# Mutating a minibinder against a clostridial DUF4304 protein

The surface in question, on a DUF4304 domain-containing protein from Clostridia, spans a helix, the strands beside it and neighboring loops. It mixes aromatic side chains with polar and charged ones. The binder is a 79-residue minibinder.

Target sequence, possibly one domain of the protein: MKHYKSWSGLKKQLTELLCEPLKYRITYFLTRYHKVHNSYGRASIRLDGKELVIFSWTAAYKQEHDVYNRWKETGEWDYNAPELKRKWNQEATLSDYDFLKAATDFLQLSIEEALESENYLIRVFAIMDKRVGKRTLEAISESEEYKSYPSWVRQFYELRLGISLCR

Starting binder: GPPIYYDEVFVTLRKEGEEELSFIPSPFRGLSAKQIREDLEIILKADYGEKIRLKITVESSEKNGKPVARVDVNITDPQ

Co-folded model of the target and the binder:
């Protein structure tokens, strides 16, 4: 089994999985802050050079703030509290680390599992994936469940459906 | 004398028009005030813009004989 340990390898694999109409329009970007005493960075997904969503250290300290406030109320210091994970998922309060982890996890899932992931970023990778065929896209379009997703997620569904279903 | 390396770090981040954020960043544990300032300068300018003005104050205290930092960060947009 292939194990991806670097951004360059991960980026290549993600890019190769993009459906053909998006392959030269969607770009995954990541940079690292090499001069800090820890591992901070910034990631984004771009369409035709425009950043559609950003995953930066700002999100990381908003997450820390939420964990701290929850700890004040509950006595529990937990980065994995389900209610916090749901909030961050809904709001795109996700860091560059969250981006890298989601990308890594996505590459280890079947496309069916990825489309049903509780991690919305994994669903974003999945909906742009060439393995999602026309019949699946038609079912997604007919169910209209994606319209209830947060706008940062929904835009990728609308992009894919528009391109692949010839709308 | 040698710098103080903090066992625990409390950060409060303030910017006009935004919710005040308070947090305890684990990556700042074991750092000196100088190192905390250096990291915050890089990180916050990357996120808020290179030309922002930062006022960072580090206040030392003690908890169970261990040094603790309370760090106040004020972010001002460029003039």
């Amino acid at each position: 089994m292939k194990h991806y340990k670097s951004w360059s390898g991960l980026k290549k694999q993600l890019t190769e999985l993009l459906c053909e109409p998006l392959k030269y329009r969607i770009t995954y970007f990541l940079t690292r802050y090499h001069k800090v005493h820890n591992s901070y960075g910034r990631a984004s997904i771009r369409l035709d050079g425009k950043e559609l969503v950003i995953f930066s250290w700002t999100a990381a300290y908003k997450q820390e703030h939420d964990v701290y406030n929850r700890w004040k109320e509950t006595g529990e210091w937990d980065y994995n509290a389900p209610e916090l994970k749901r909030k961050w998922n809904q709001e795109a309060t996700l860091s560059d680390y969250d981006f890298l982890k989601a990308a890594t996890d996505f590459l280890q899932l079947s496309i069916e599992e990825a489309l049903e992931s509780e991690n919305y970023l994994i669903r974003v990778f999945a909906i742009m994936d060439k393995r999602v065929g026309k019949r699946t896209l038609e079912a997604i379009s007919e169910s209209e469940e994606y319209k209830s997703y947060p706008s940062w997620v929904r835009q990728f569904y609308e992009l894919r459906l528009g391109i692949s279903l010839c709308r | 004398g040698p710098p103080i390396y903090y066992d625990e770090v409390f950060v409060t981040l303030r910017k006009e028009g935004e919710e005040e954020l308070s947090f305890i960043p684990s990556p700042f544990r074991g750092l000196s005030a100088k190192q905390i300032r250096e990291d915050l300068e890089i990180i916050l300018k990357a996120d808020y813009g290179e030309k922002i003005r930062l006022k960072i104050t580090v206040e030392s205290s003690e908890k169970n004989g261990k040094p603790v930092a309370r760090v106040d960060v004020n972010i001002t947009d460029p003039q």

Every structure and every change in binding described here comes from calculation, and none from measurement. Each variant carries one mutation and is compared with the template, the best design up to that point. The first template is the starting binder, which the model cannot place reliably on the target.

## I24->P

What happens when binder I24, a loop residue with no defined target contacts, becomes proline?

Predicted binding is about the same, and the template stays. Proline restricts the backbone, but the binder's placement remains uncertain.

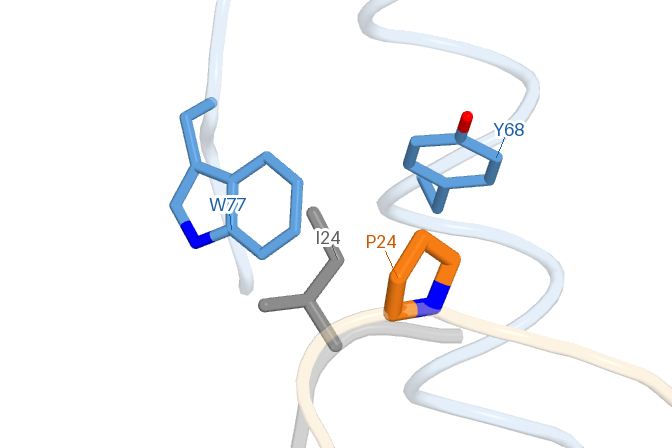
Close-up of I24->P, with the old side chain in gray, the new one in orange, and target Y68 and W77 in blue. These views use one predicted model apiece and draw its polar contacts as dashes; only those that persist from model to model count as bonds in the text.

## A46->L

Binder A46, in the first helix, has no established partner either. Does a larger hydrophobic side chain help?

The calculation shows no clear preference, so A46 is retained. L46 does rest against target Y33 and R42, with a backbone hydrogen bond to R42, but these contacts bring no evident advantage.

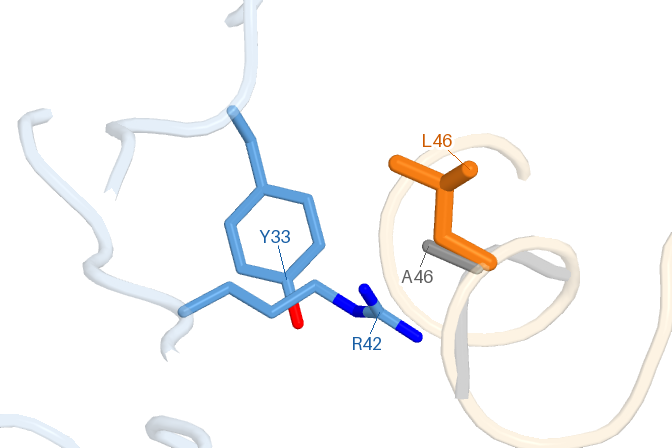
A46->L near target Y33 and R42, with the old binder overlaid on the new pose.

## L44->I

Does it matter if L44, in the same binder helix and also without known contacts, becomes its isomer?

The variant is expected to be a weaker binder and is dropped. No reliable interface explains this, though β-branched isoleucine generally suits helices less well than leucine.

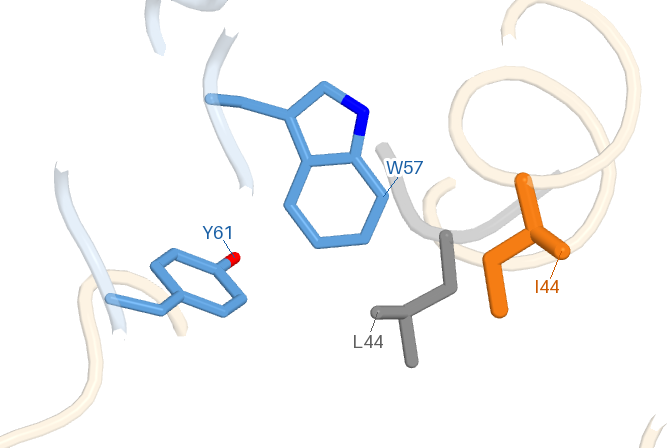
L44->I, shown with target W57 and Y61.

## S22->K

Binder S22 lies in the second strand, with no contacts that can yet be assigned. How does a long, positively charged lysine fare?

It is disfavored by the calculation, and serine stays. Neither design settles into a dependable position, so the cause is unclear.

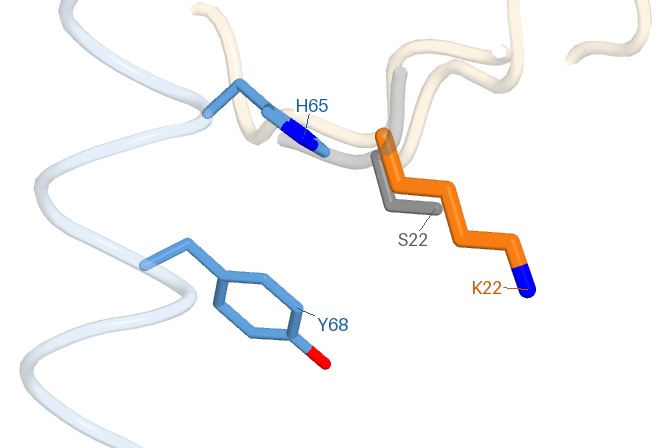
S22->K, shown with target H65 and Y68.

## F23->A

Next along that strand is binder F23, whose partners are likewise undefined. What follows from removing its ring?

Predicted binding is stronger, and this variant becomes the template. The binder now has a defined position, with A23 lying against target Y61 and E64 and its backbone hydrogen-bonded to Y61. The small methyl group probably lets the strand approach the target helix where a phenyl ring would obstruct it.

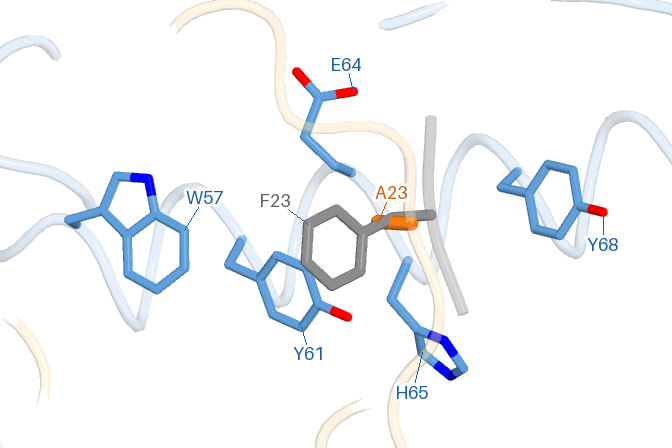
F23->A beside target W57, Y61, E64, H65 and Y68.

## E19->I

Binder loop residue E19 hydrogen-bonds to target H65. What does isoleucine do in its place?

It gives what is expected to be a weaker binder, and is set aside. The placement becomes uncertain again. Isoleucine's side chain cannot hydrogen-bond, and a hydrophobic group may also suit this loop poorly.

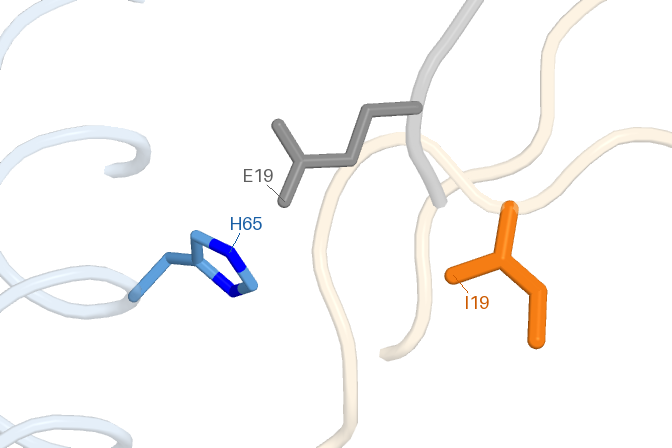
E19->I near target H65, with the variant overlaid on the template's pose.

## Y48->F

Binder Y48, in the first helix, leans on target T58. What is the effect of deleting its hydroxyl?

Predicted binding is weaker, so tyrosine remains. F48 makes no consistent contact with the target. Elsewhere, binder E19 and the S22 backbone lose their hydrogen bonds to target H65, and the A23 backbone loses its bond to target Y61. The hydroxyl may help seat the whole binder, although how is not apparent.

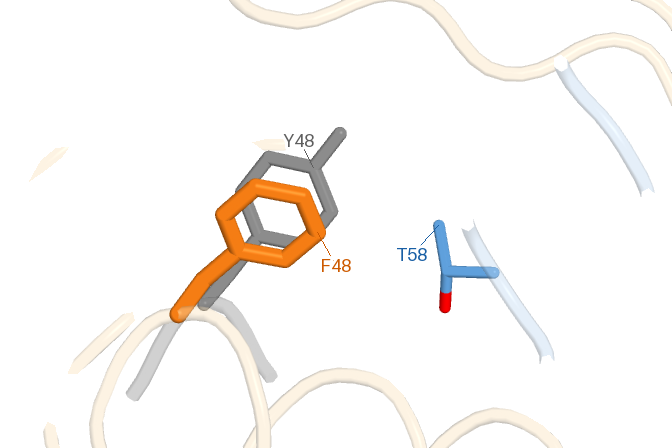
Y48->F beside target T58.

## F28->V

In a binder loop, F28 sits against target Y40 and W57. How does the smaller valine compare?

The calculation disfavors it, and F28 is kept. V28 only grazes target N38 and Y61. Binder I24 and P25 gain contact with target H65 and Y68 respectively, but the hydrogen bonds from binder E19, S22 and A23 disappear. Valine seems too short to fill the space by the aromatic rings, letting the binder shift.

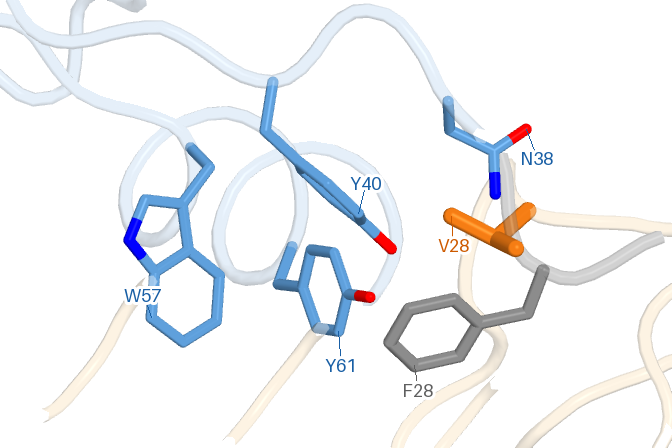
F28->V among target N38, Y40, W57 and Y61.

## D39->E

Binder D39, in the first helix, touches target V36 and H37 and hydrogen-bonds to the H37 backbone and the H37 and Y40 side chains. What if the same charge reaches one carbon farther?

Binding is predicted to weaken, and the template is unchanged. The variant cannot be placed with any certainty. Aspartate's shorter reach probably matches the hydrogen-bonding groups of this target loop.

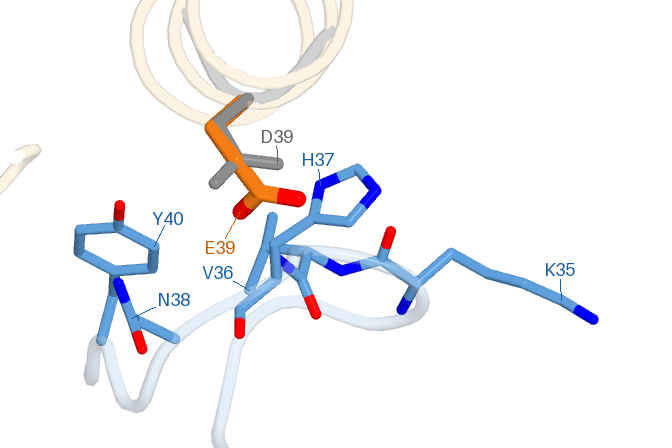
D39->E by target K35, V36, H37, N38 and Y40, with the variant overlaid on the template's pose.

## D47->S

Farther along the helix, binder D47 forms a salt bridge with target R42 and hydrogen bonds with Y33, S56 and T58. It also rests against T58 and bonds to its backbone. What does serine make of this site?

The variant is expected to be a much weaker binder and is discarded. Its position on the target is no longer defined. Short, neutral serine presumably cannot replace a carboxylate that both pairs with arginine and accepts bonds from surrounding hydroxyls.

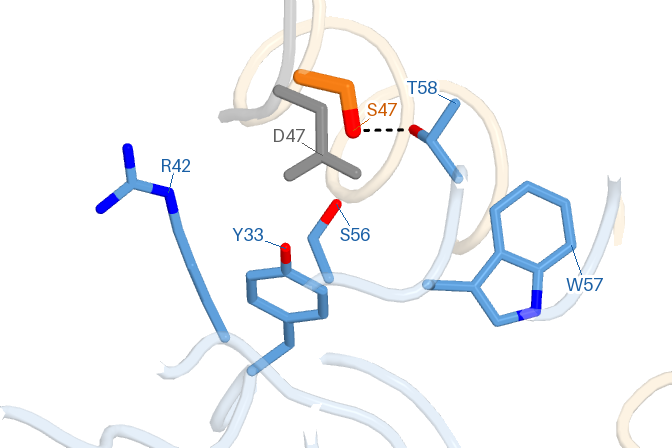
D47->S among target Y33, R42, S56, W57 and T58.

## P27->S

Binder loop residue P27 lies against target Y40, and its backbone hydrogen-bonds to target N38 and Y40. What changes with serine?

Predicted binding is much stronger, making this the new template. S27 keeps the same contacts, while binder E19 loses its bond to target H65, so the contacts do not explain the gain. Release from proline's ring may let the loop adopt a more comfortable shape.

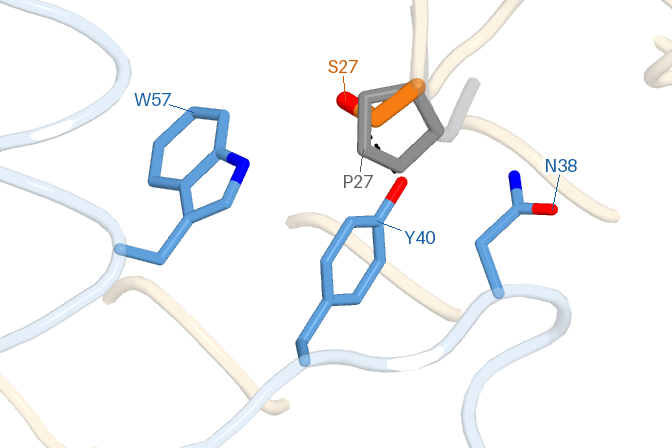
P27->S beside target N38, Y40 and W57.

## L44->Q

In the current template, binder L44 just brushes target W57. How does polar glutamine fare here?

It is disfavored by the calculation, and leucine stays. Q44 makes only glancing contact with target W57 and T58, while binder D47 no longer rests against T58 or bonds to its backbone. Together with the isoleucine result, this suggests that leucine's shape and hydrophobicity help position the binder helix.

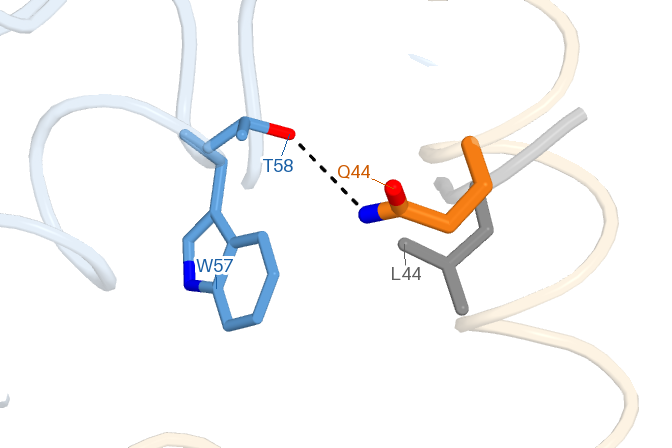
L44->Q near target W57 and T58.

## A23->M

Binder A23 now nestles against target Y61, E64 and H65. What does flexible methionine do there?

Predicted binding falls sharply, so alanine is retained. The model can no longer position the binder reliably. Even a flexible side chain appears to need more room than the target helix leaves.

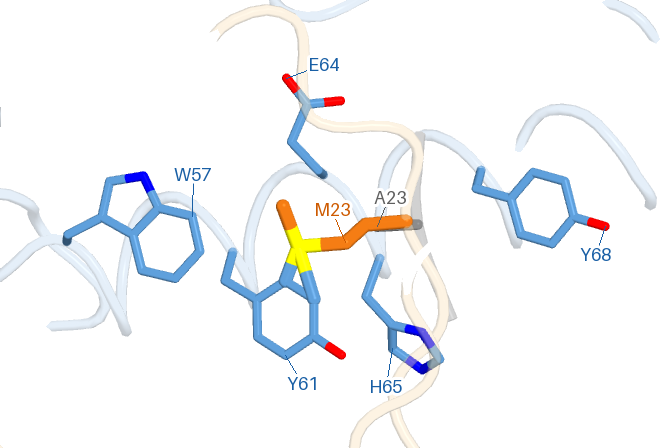
A23->M beside target W57, Y61, E64, H65 and Y68.

## D39->E with S27 present

Binder D39 now touches target V36, H37 and Y40 and hydrogen-bonds to both the backbone and side chain of H37. How does glutamate compare in this template?

This variant is expected to be a far weaker binder and is not carried forward. E39 still touches V36 and H37 and bonds to the H37 backbone, but loses the side-chain bond and the Y40 contact. Binder S27 gains contact with target N38 but loses its backbone bond to Y40, and binder E38 leaves target H37. The extra length again seems to spoil the fit to this loop.

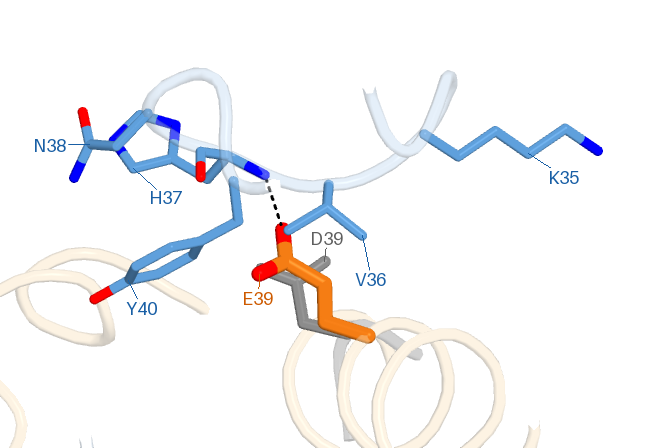
D39->E beside target K35, V36, H37, N38 and Y40.

## A23->L

What about leucine at binder position 23, where alanine meets target Y61, E64 and H65?

The calculation strongly disfavors it, and the template stands. Once again there is no dependable placement. Phenylalanine, methionine and leucine all compare poorly with alanine, which points to size as the constraint.

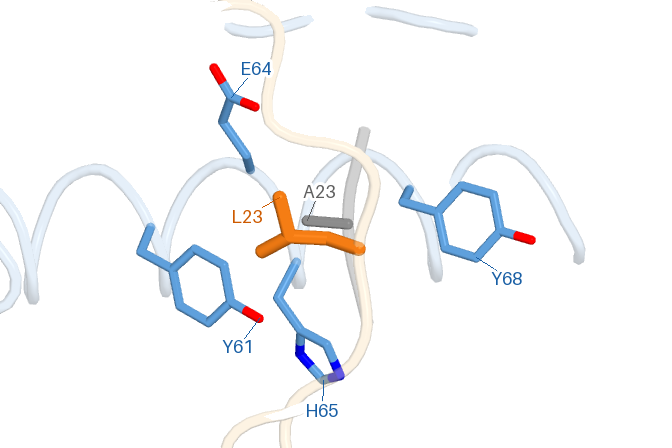
A23->L beside target Y61, E64, H65 and Y68.

## I43->H

Binder I43, in the first helix, lies against target Y33, Y40 and W57. What happens when it becomes histidine?

Predicted binding is much stronger, and the mutation is adopted. H43 keeps those aromatic neighbors, reaches target V36 and hydrogen-bonds to target N38. Binder S27 trades its backbone bonds to N38 and Y40 for contact and a side-chain bond with N38, and binder F28 moves from Y40 to N38. Histidine probably suits this site because its flat ring fits among aromatics while offering a polar group to asparagine.

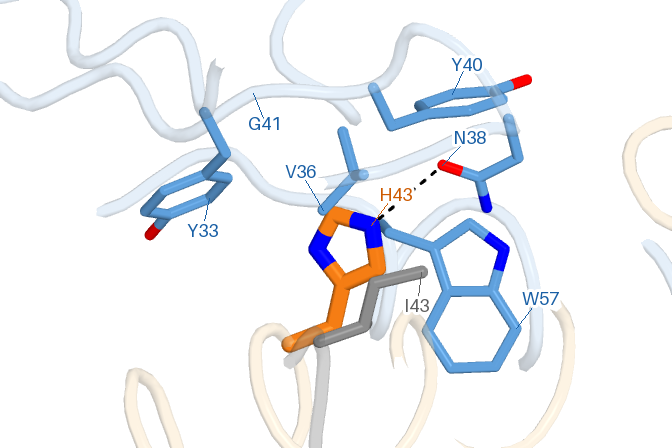
I43->H among target Y33, V36, N38, Y40, G41 and W57.

## The resulting design

The best design is F23->A/P27->S/I43->H. It is expected to be a much stronger binder than the starting sequence, and its interface is modelled with confidence.

Final binder: GPPIYYDEVFVTLRKEGEEELSAIPSSFRGLSAKQIREDLEIHLKADYGEKIRLKITVESSEKNGKPVARVDVNITDPQ

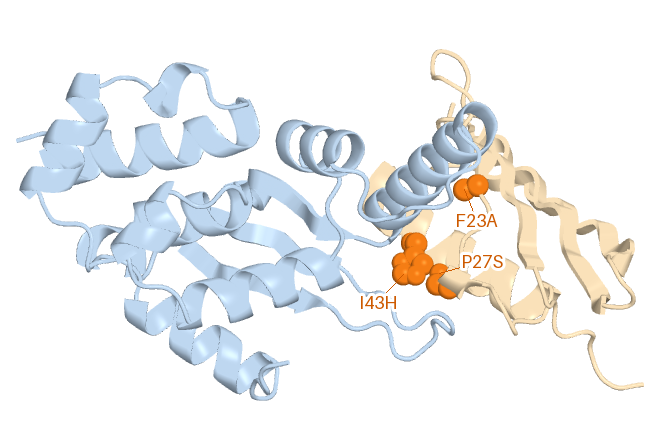
The whole final complex, with the target in pale blue, the binder in pale orange, and side chains that differ from the start as orange spheres.

## What this target wants

Along the target helix, the predictions favor a close approach by the binder's strands. Binder V11, L21 and A23 make backbone hydrogen bonds to target Y61, and S22 makes one to target H65. Position 23 does best with small alanine.

At the target loop around H37 to Y40 and the nearby W57, they favor a short aspartate at binder position 39, histidine at 43, serine over proline at 27 and an aromatic ring at 28. In the final model, binder S27 hydrogen-bonds to target N38 and W57. Binder position 47 is best kept as aspartate, which pairs with target R42 and bonds to S56 and T58.

The calculations argue against bulk at binder position 23, a longer acid at 39, a smaller side chain at 28 and serine at 47. They also favor leaving binder E19, S22, L44 and Y48 alone, since even conservative mutations at the last two weaken predicted binding.